A nanobody against a viral DUF616 domain-containing protein

The target is a DUF616 domain-containing protein from a viral metagenome: MDLAFYTYFYGSNNNPAFYIPEIPTLKYKCYYFTNNMNMFNLLKNSNWIPIFDNKPINENLIASCMDGKDIKVLPHKNDVLQSHSYLCYLDNKLIHIDIDFVERYINNYFIQQNYALLLRVHQFVHESVWNEFKESMLQERYRIQSDQYRQYIKSQLDNGLSETTPTHCTCNFIIRNMKHEKINSINETWYQHIQECGIQDQISFFFVKQIYESYIFPYTESQYKQHQNRQQYNMMSLINNVTRIVM

The starting binder is a nanobody (VHH) of 122 residues: QVQLQESGGGLVQAGGSLRLSCAVSGSISNIVLMDWYRQAPGKQRELVASLIRDGFIIYADSVKGRFTITRDNAKNTVYLQMNSLKPEDTAVYYCHARERDDDDDDYYSEYWGQGTQVTVSS

A model of the two together, with the target as the first chain:
């Protein structure tokens, strides 16, 4: 099938997300986008297809995260990605992706049915968007934007969207039907919401999913087996913060 | 394994104060947050205050400026100081802890206390 995988890293060499995982598979093309020349050169010695983006490196962590959101969320505007029928986005810390799962889900929900996106139901953050907000506050980078998240959430509630949902999703692994009639609209709406909400796109997706509910399939099966490197990306903040628990 | 034991609930007049305590026993090095929740009759359980690692604190809007969450590391105890109490604060208050935050679906454990009744009379 015409399927590709992609991830990105934007930022300086000192950014804790500076990491090259093993590729998801040798069966399909796996793209790694970066604005960091050192990362780009390291990727040449890997099985990833490196794509250099000449956006300036931003030393501010929030701005650096925002610089990559168009790669994550607007693949239909990307010259490399837009040609594929199906795309699988993954955070650059995810490893051991179950390729048989991805192929089966594309066949069942894109080919045999008419969904635009497949995302996993969050295993332990349920019901209220405020539970996602609280979960996000475990990470320092999200705490910086806490007031912006509160304002965004209140604005969405004032517009009549629901504070609760039966199915809240993670956004670290996204399977897209690039041929779906709604895919461009969903991607562009989500990107616009990210600009207002901030870097925690699980908060903005909580509301975007409500707008496009019938086109988004929330699945419960695990598509990967291990997250060691994701913990490592956040461990610097968590480990340091635990030793400084305030009285 | 973490165990939580609450105390300090009771009956108080409106405008009064109470201090809830949550004694934490067991292996605490992996605790990433400590919370107080409350549940009034006929209502959903709601977050009151959260003490996240590194001292970040979340308060429900309804209690901001009146309630204070704190921790005494020497006693392994988390407190909820409740001032200017209102009849609307009447509920069962629960202590909650979460061990080490893992990735999307690798969540270790949550622990709940048995609850302590707070009743605010008018």
């Amino acid at each position: 099938m015409d399927l590709a995988f992609y991830t990105y890293f934007y930022g300086s060499n000192n950014n804790p997300a500076f990491y090259i995982p093993e590729i998801p598979t040798l069966k399909y093309k796996c793209y790694y986008f970066t604005n960091n020349m050192n990362m780009f050169n390291l990727l040449k010695n890997s099985n990833w297809i490196p794509i250099f983006d000449n956006k300036p490196i931003n030393e501010n962590l929030i701005a650096s995260c925002m610089d990559g959101k168009d790669i994550k969320v607007l693949p239909h505007k990307n010259d490399v990605l837009q040609s594929h029928s199906y795309l699988c986005y993954l955070d650059n810390k995810l490893i051991h992706i179950d390729i048989d799962f991805v192929e089966r889900y594309i066949n069942n929900y894109f080919i045999q049915q008419n969904y635009a996106l497949l995302l996993r139901v969050h295993q332990f953050v349920h019901e209220s968007v405020w539970n996602e907000f609280k979960e996000s506050m475990l990470q320092e980078r999200y705490r910086i934007q806490s007031d912006q998240y509160r304002q965004y959430i209140k604005s969405q509630l004032d517009n009549g969207l629901s504070e609760t949902t039966p199915t809240h999703c993670t956004c670290n692994f996204i399977i897209r039907n690039m041929k779906h009639e709604k895919i461009n609209s969903i991607n562009e709406t989500w990107y616009q919401h990210i600009q207002e909400c901030g870097i925690q796109d699980q908060i903005s997706f909580f509301f975007v999913k409500q707008i496009y509910e019938s086109y988004i399939f929330p699945y419960t099966e695990s598509q990967y087996k291990q997250h060691q490197n994701r913990q490592q990306y956040n461990m610097m903040s968590l480990i340091n913060n635990v030793t400084r628990i305030v009285m | 394994q973490v165990q939580l034991q609450e105390s300090g609930g009771g009956l108080v007049q409106a405008g009064g104060s109470l201090r809830l305590s949550c004694a934490v026993s067991g292996s605490i090095s992996n605790i990433v947050l400590m919370d107080w929740y409350r549940q009034a009759p006929g209502k959903q359980r709601e977050l009151v205050a959260s003490l996240i690692r590194d001292g970040f604190i979340i308060y429900a809007d309804s209690v901001k400026g009146r309630f204070t969450i704190t921790r005494d590391n020497a006693k392994n105890t988390v407190y909820l100081q409740m001032n200017s109490l209102k009849p609307e604060d009447t509920a069962v208050y629960y202590c909650h802890a979460r061990e080490r935050d893992d990735d999307d679906d690798d969540y270790y454990s949550e622990y709940w206390g048995q609850g302590t009744q707070v009743t605010v009379s008018s």

The site is mostly helical. The target's Phe133, Met137 and Leu138 offer a hydrophobic surface beside the charged Lys134, Glu135 and Arg143, with Arg150 and Lys154 further along the chain and a loop carrying Gln123 and Phe124 to one side. Residues are numbered sequentially along each chain, not by an antibody scheme.

At the outset, the binder's Val32, Leu33, Ile52, Phe56 and Ile58 cover the hydrophobic surface. Its Asp35, Asp54, Asp61 and Arg98 form salt bridges with the target's Lys134, Arg143, Lys154 and Glu135, respectively. Each variant makes one replacement in the parent, meaning the best design up to that point. All structures and binding effects here are calculated, and only experiments could confirm them.

Carrying H96Y, the binder is predicted to bind better than the parent, here the starting design. This CDR3 position only grazes the target's Lys134, whether it holds histidine or tyrosine. The pose shifts, however, and the binder's Phe56 comes to rest against the target's Ser146. Any benefit may therefore be indirect, since the tyrosine's own contacts do not explain it. H96Y is carried forward.

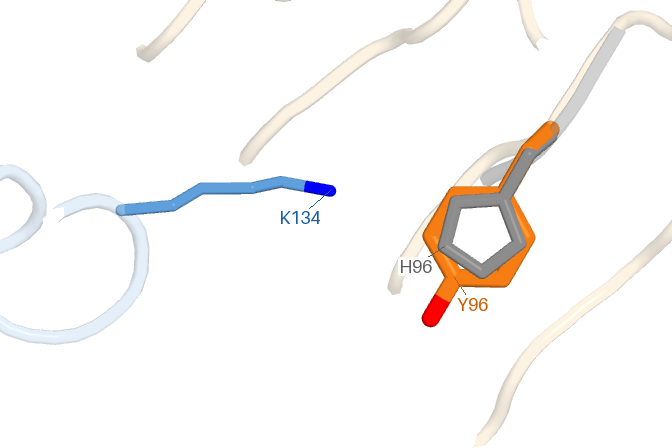
H96Y beside the target's Lys134, with the old side chain in gray, the new one in orange and target residues in blue. Here and below, any dashes link polar atoms that lie close in one sampled model; the text goes by what most predictions agree on, which may be fewer bonds.

The Y108L change seems to do nothing to predicted binding. The binder's Tyr108, in CDR3, lies against the target's Phe124, and leucine keeps that contact. An aliphatic side chain apparently serves as well as a ring here. The parent keeps its tyrosine.

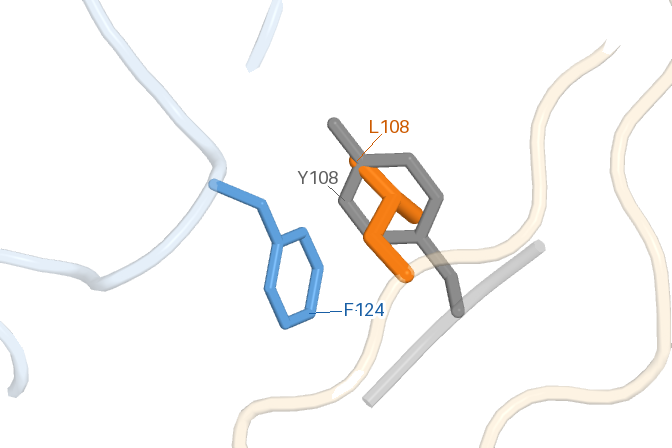
Y108L next to the target's Phe124.

The D54E variant probably binds the target about as well as the parent, by the calculation. In CDR2, Asp54 forms a salt bridge with the target's Arg143. The longer glutamate preserves it and also packs against the arginine, while the binder's Ile58 loses touch with the target's Met137. Either acid seems able to satisfy Arg143, and Asp54 stays.

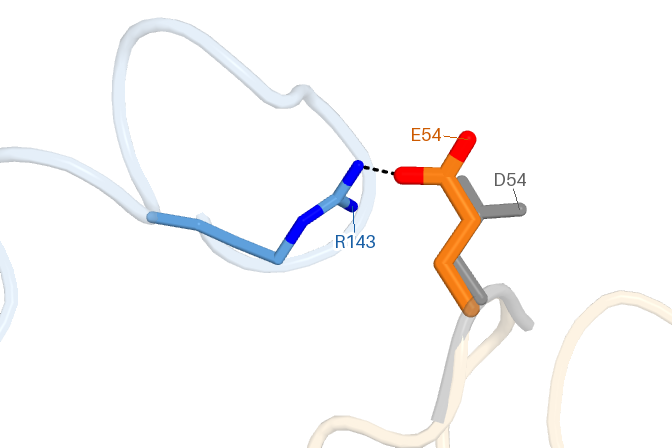
D54E with the target's Arg143.

The computed effect of S50D on binding, judged against the parent, is a large reduction. Ser50 of CDR2 sits just within reach of the target's Lys134, so an acid might look attractive, but the variant cannot be placed on the target with confidence. The lysine already pairs with the binder's Asp35, and a second carboxylate may be costly to bury so close by. Without a reliable pose, that remains a guess. Ser50 is retained.

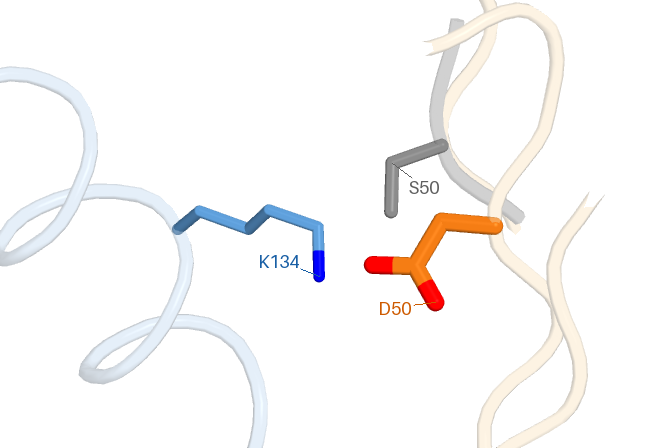
S50D near the target's Lys134.

For L33F, the prediction is improved binding relative to the parent. In the parent's pose, Leu33 of CDR1 packs only against the target's Lys134, whereas phenylalanine spans Lys134, Glu135 and Leu138. Elsewhere, the binder's Tyr37 gains a hydrogen bond to the target's Asn131 and its Leu47 and Ser50 close in on Lys134, though its Phe56 leaves Ser146. The broad ring plausibly covers this face of the helix more fully, including the nonpolar stems of the charged side chains. L33F joins H96Y in the parent.

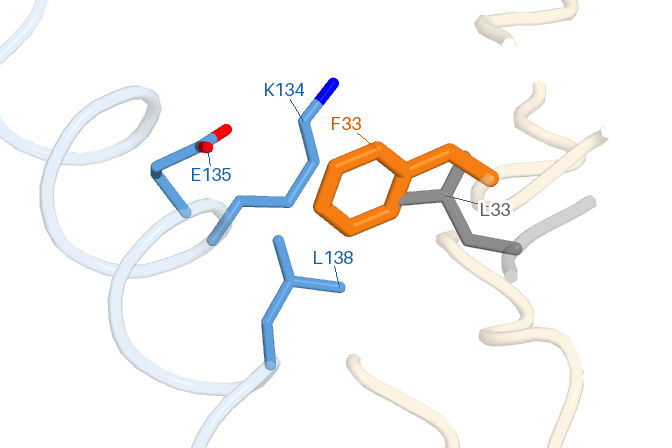
L33F against the target's Lys134, Glu135 and Leu138.

With F56Y, the binder is expected to bind better than the parent. Both rings at this CDR2 position lie against the target's Met137 and Arg143. Tyrosine keeps an aromatic face for the methionine and arginine and adds a hydroxyl that may suit a partly polar setting. No new hydrogen bond appears, though, so the contacts leave the gain unexplained. F56Y is carried forward.

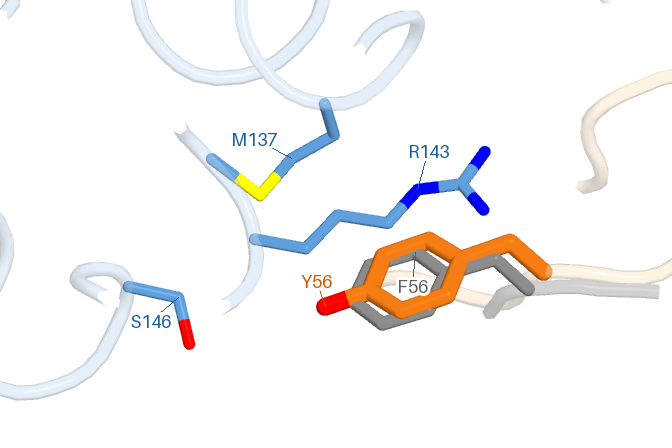
F56Y among the target's Met137, Arg143 and Ser146.

The D54W change seems, in the model, to hurt binding badly. Tryptophan can lie against the target's Arg143 but cannot replace the aspartate's salt bridge. The pose shifts, and although the binder's Tyr56 gains a hydrogen bond to Ser146, its Asp35 no longer packs on Lys134, and its Tyr37 and Gln44 lose their hydrogen bonds to the target's Asn131 and Thr164. Since glutamate is tolerated here, the likely problem is the lost charge, the much greater bulk, or both. The parent keeps Asp54.

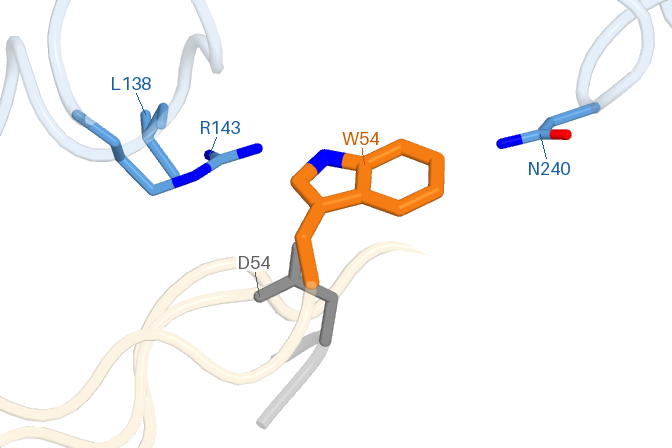
D54W with the target's Leu138, Arg143 and Asn240.

The Y96H variant, which restores the original histidine, probably binds the target better than the parent, according to the calculation. As before, either residue only brushes the target's Lys134, so the contacts offer no explanation. The opposite replacement was favored earlier, but the binder has since acquired Phe33 and Tyr56. The preference may depend on that background, or may reflect uncertainty in the predictions. His96 is adopted, leaving L33F and F56Y as the parent's differences from the start.

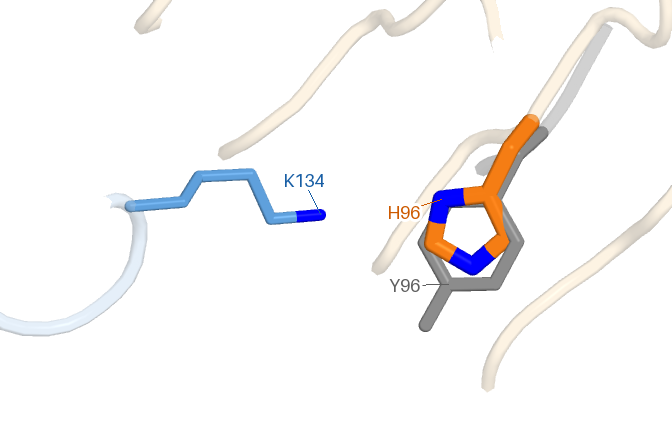
Y96H beside the target's Lys134.

The predicted effect of Y108L, now judged against this newer parent, is neutral. Here Tyr108 packs against the target's Gln123 and Phe124 and forms a hydrogen bond to the Gln123 backbone. Leucine keeps only the Phe124 contact, which suggests that the interactions with Gln123 add little. Tyr108 remains.

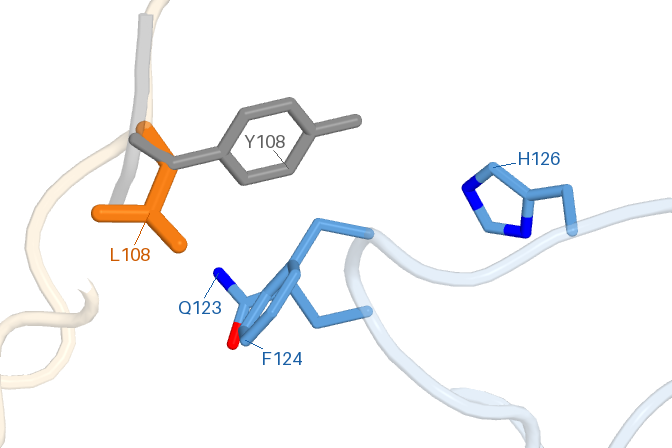
Y108L alongside the target's Gln123, Phe124 and His126.

For R53K, computed binding is essentially unchanged relative to the parent. Although position 53 lies in CDR2 between residues that touch the target, neither arginine nor lysine makes a lasting contact there. A replacement that conserves the charge has little to alter, and Arg53 stays.

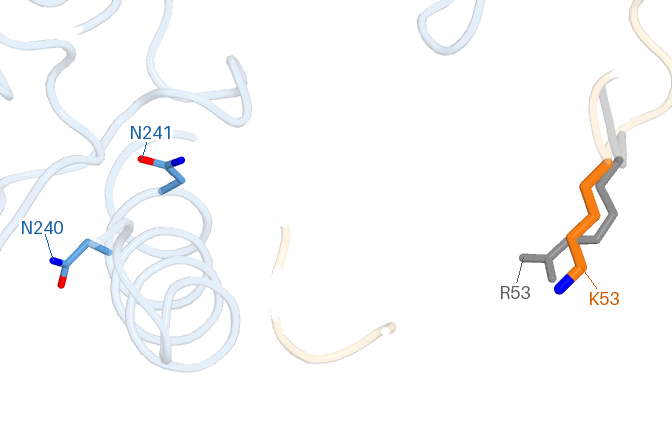
R53K with the target's Asn240 and Asn241.

Carrying Y56N, the binder is predicted to bind far worse than the parent. Asparagine still touches the target's Arg143 but gives up the tyrosine's contact with Met137. The pose moves, the binder's Ile52 comes off the target's Leu138, and the target's Arg150 loses both a hydrogen bond to the backbone of the binder's Tyr59 and a salt bridge to its Asp61. Taken with the phenylalanine and tyrosine results, this suggests that position 56 needs a large ring to cover Met137, and that polarity alone is no substitute. Tyr56 is kept.

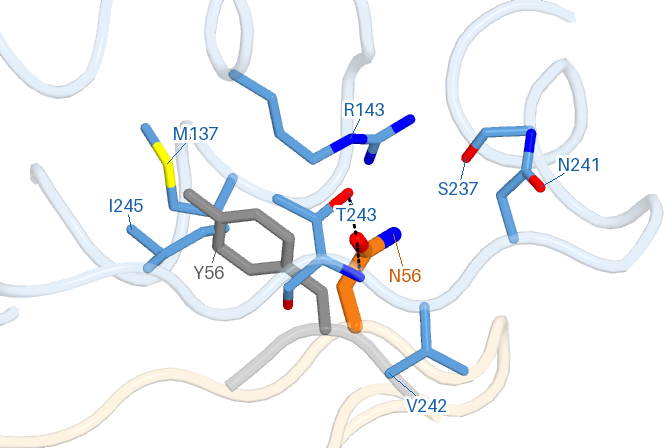
Y56N with nearby target residues, including Met137 and Arg143.

The D106E change seems to leave modelled binding where it was. Asp106, in the acidic stretch of CDR3, forms a salt bridge with the target's Arg120, whereas glutamate finds no stable partner. That bridge appears to be worth little, as is often true of ion pairs exposed to water. The parent keeps Asp106.

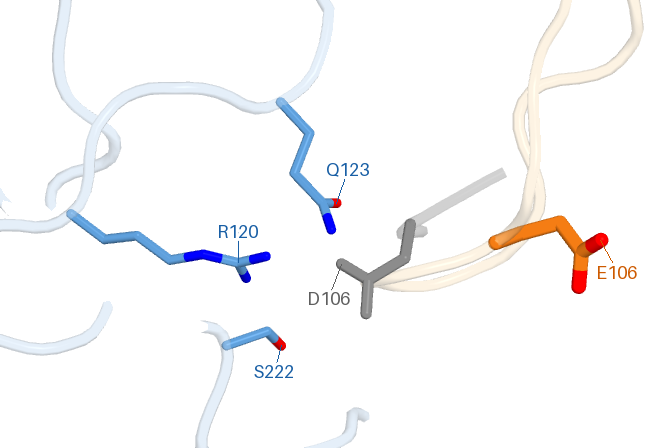
D106E near the target's Arg120, Gln123 and Ser222.

The D105L variant is expected to bind the target about as well as the parent. Asp105 of CDR3 only skims the target's Gln123, Phe124 and Arg230. Leucine packs against Arg230, and the pose shifts. Exchanging an acid for a hydrophobic side chain to so little effect suggests that this part of the loop is loosely constrained. Asp105 is retained.

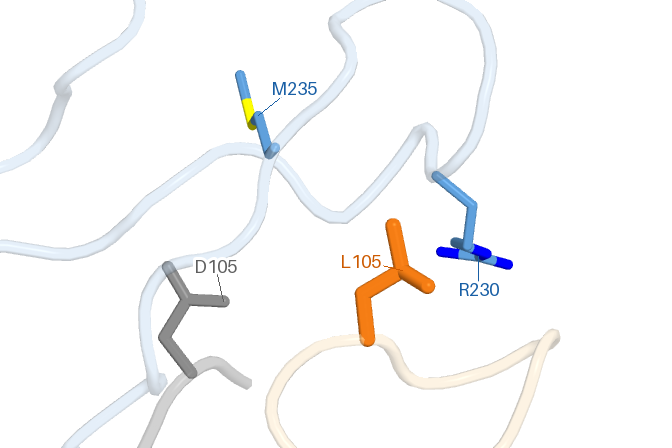
D105L with the target's Arg230 and Met235, the old binder laid onto the new pose.

The effect of F33W on predicted binding is a large reduction from the parent. Tryptophan touches the same target residues as phenylalanine, Lys134, Glu135 and Leu138, but the binder shifts. Its Gln44 loses the hydrogen bond to the target's Thr164, and its Tyr108 loses the one to the Gln123 backbone. The position seems to have a best size, with leucine covering too little and the indole too large to fit without displacing the binder. Phe33 stays.

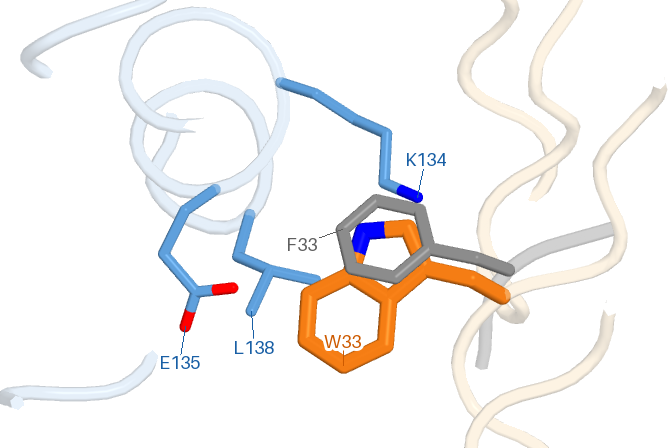
F33W against the target's Lys134, Glu135 and Leu138.

For D35F, the calculation points to greatly weakened binding relative to the parent. Asp35 of CDR1 both packs against the target's Lys134 and forms a salt bridge with it, and with phenylalanine no dependable pose emerges. The replacement presumably strips the enclosed lysine of its counter-charge while crowding it with a ring, though the two effects cannot be separated. Asp35 is kept.

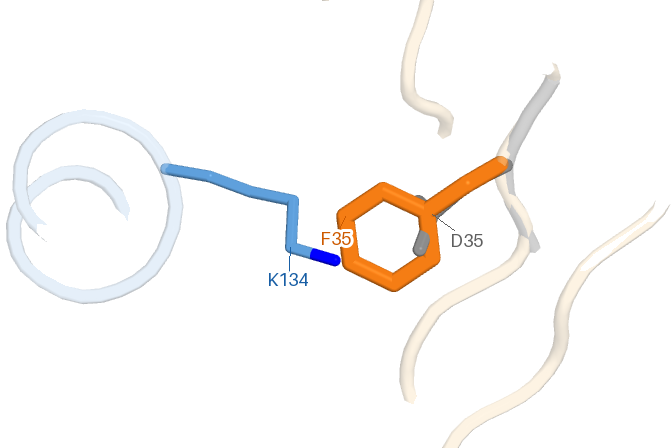
D35F beside the target's Lys134, the variant laid onto the earlier design's pose.

The best design overall carries L33F and F56Y, with position 96 back at histidine. It is predicted to bind far better than the starting nanobody, through a confidently modelled interface.

Its sequence is: QVQLQESGGGLVQAGGSLRLSCAVSGSISNIVFMDWYRQAPGKQRELVASLIRDGYIIYADSVKGRFTITRDNAKNTVYLQMNSLKPEDTAVYYCHARERDDDDDDYYSEYWGQGTQVTVSS

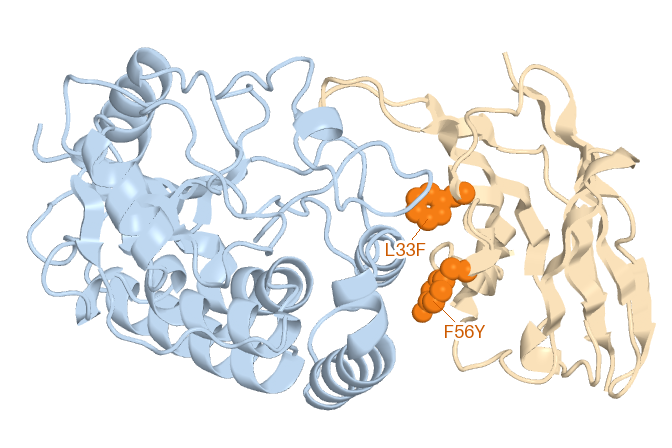
The final complex, with the target in pale blue, the binder in pale orange and the side chains that differ from the start as orange spheres.

For this target, the predictions favor a binder that encloses Lys134 and covers the neighboring Met137 and Leu138. Around the lysine, they favor the binder's Asp35 as the counter-charge and a small, neutral serine at position 50, with the framework's Tyr37 and Leu47 completing the enclosure in the model. They favor phenylalanine at binder position 33, tyrosine at 56 and either acid at 54 to meet the target's Arg143. The binder's Ile52 and Ile58 add hydrophobic packing, and its Asp61 and Arg98 add salt bridges, though none of these was varied.

Binder positions 53, 105, 106 and 108 tolerate the replacements tried, and position 96 shows no consistent preference. What the predictions argue against is tryptophan at 33 or 54, a bulky ring in place of Asp35, an extra acid at 50, and a small polar side chain in place of the ring at 56.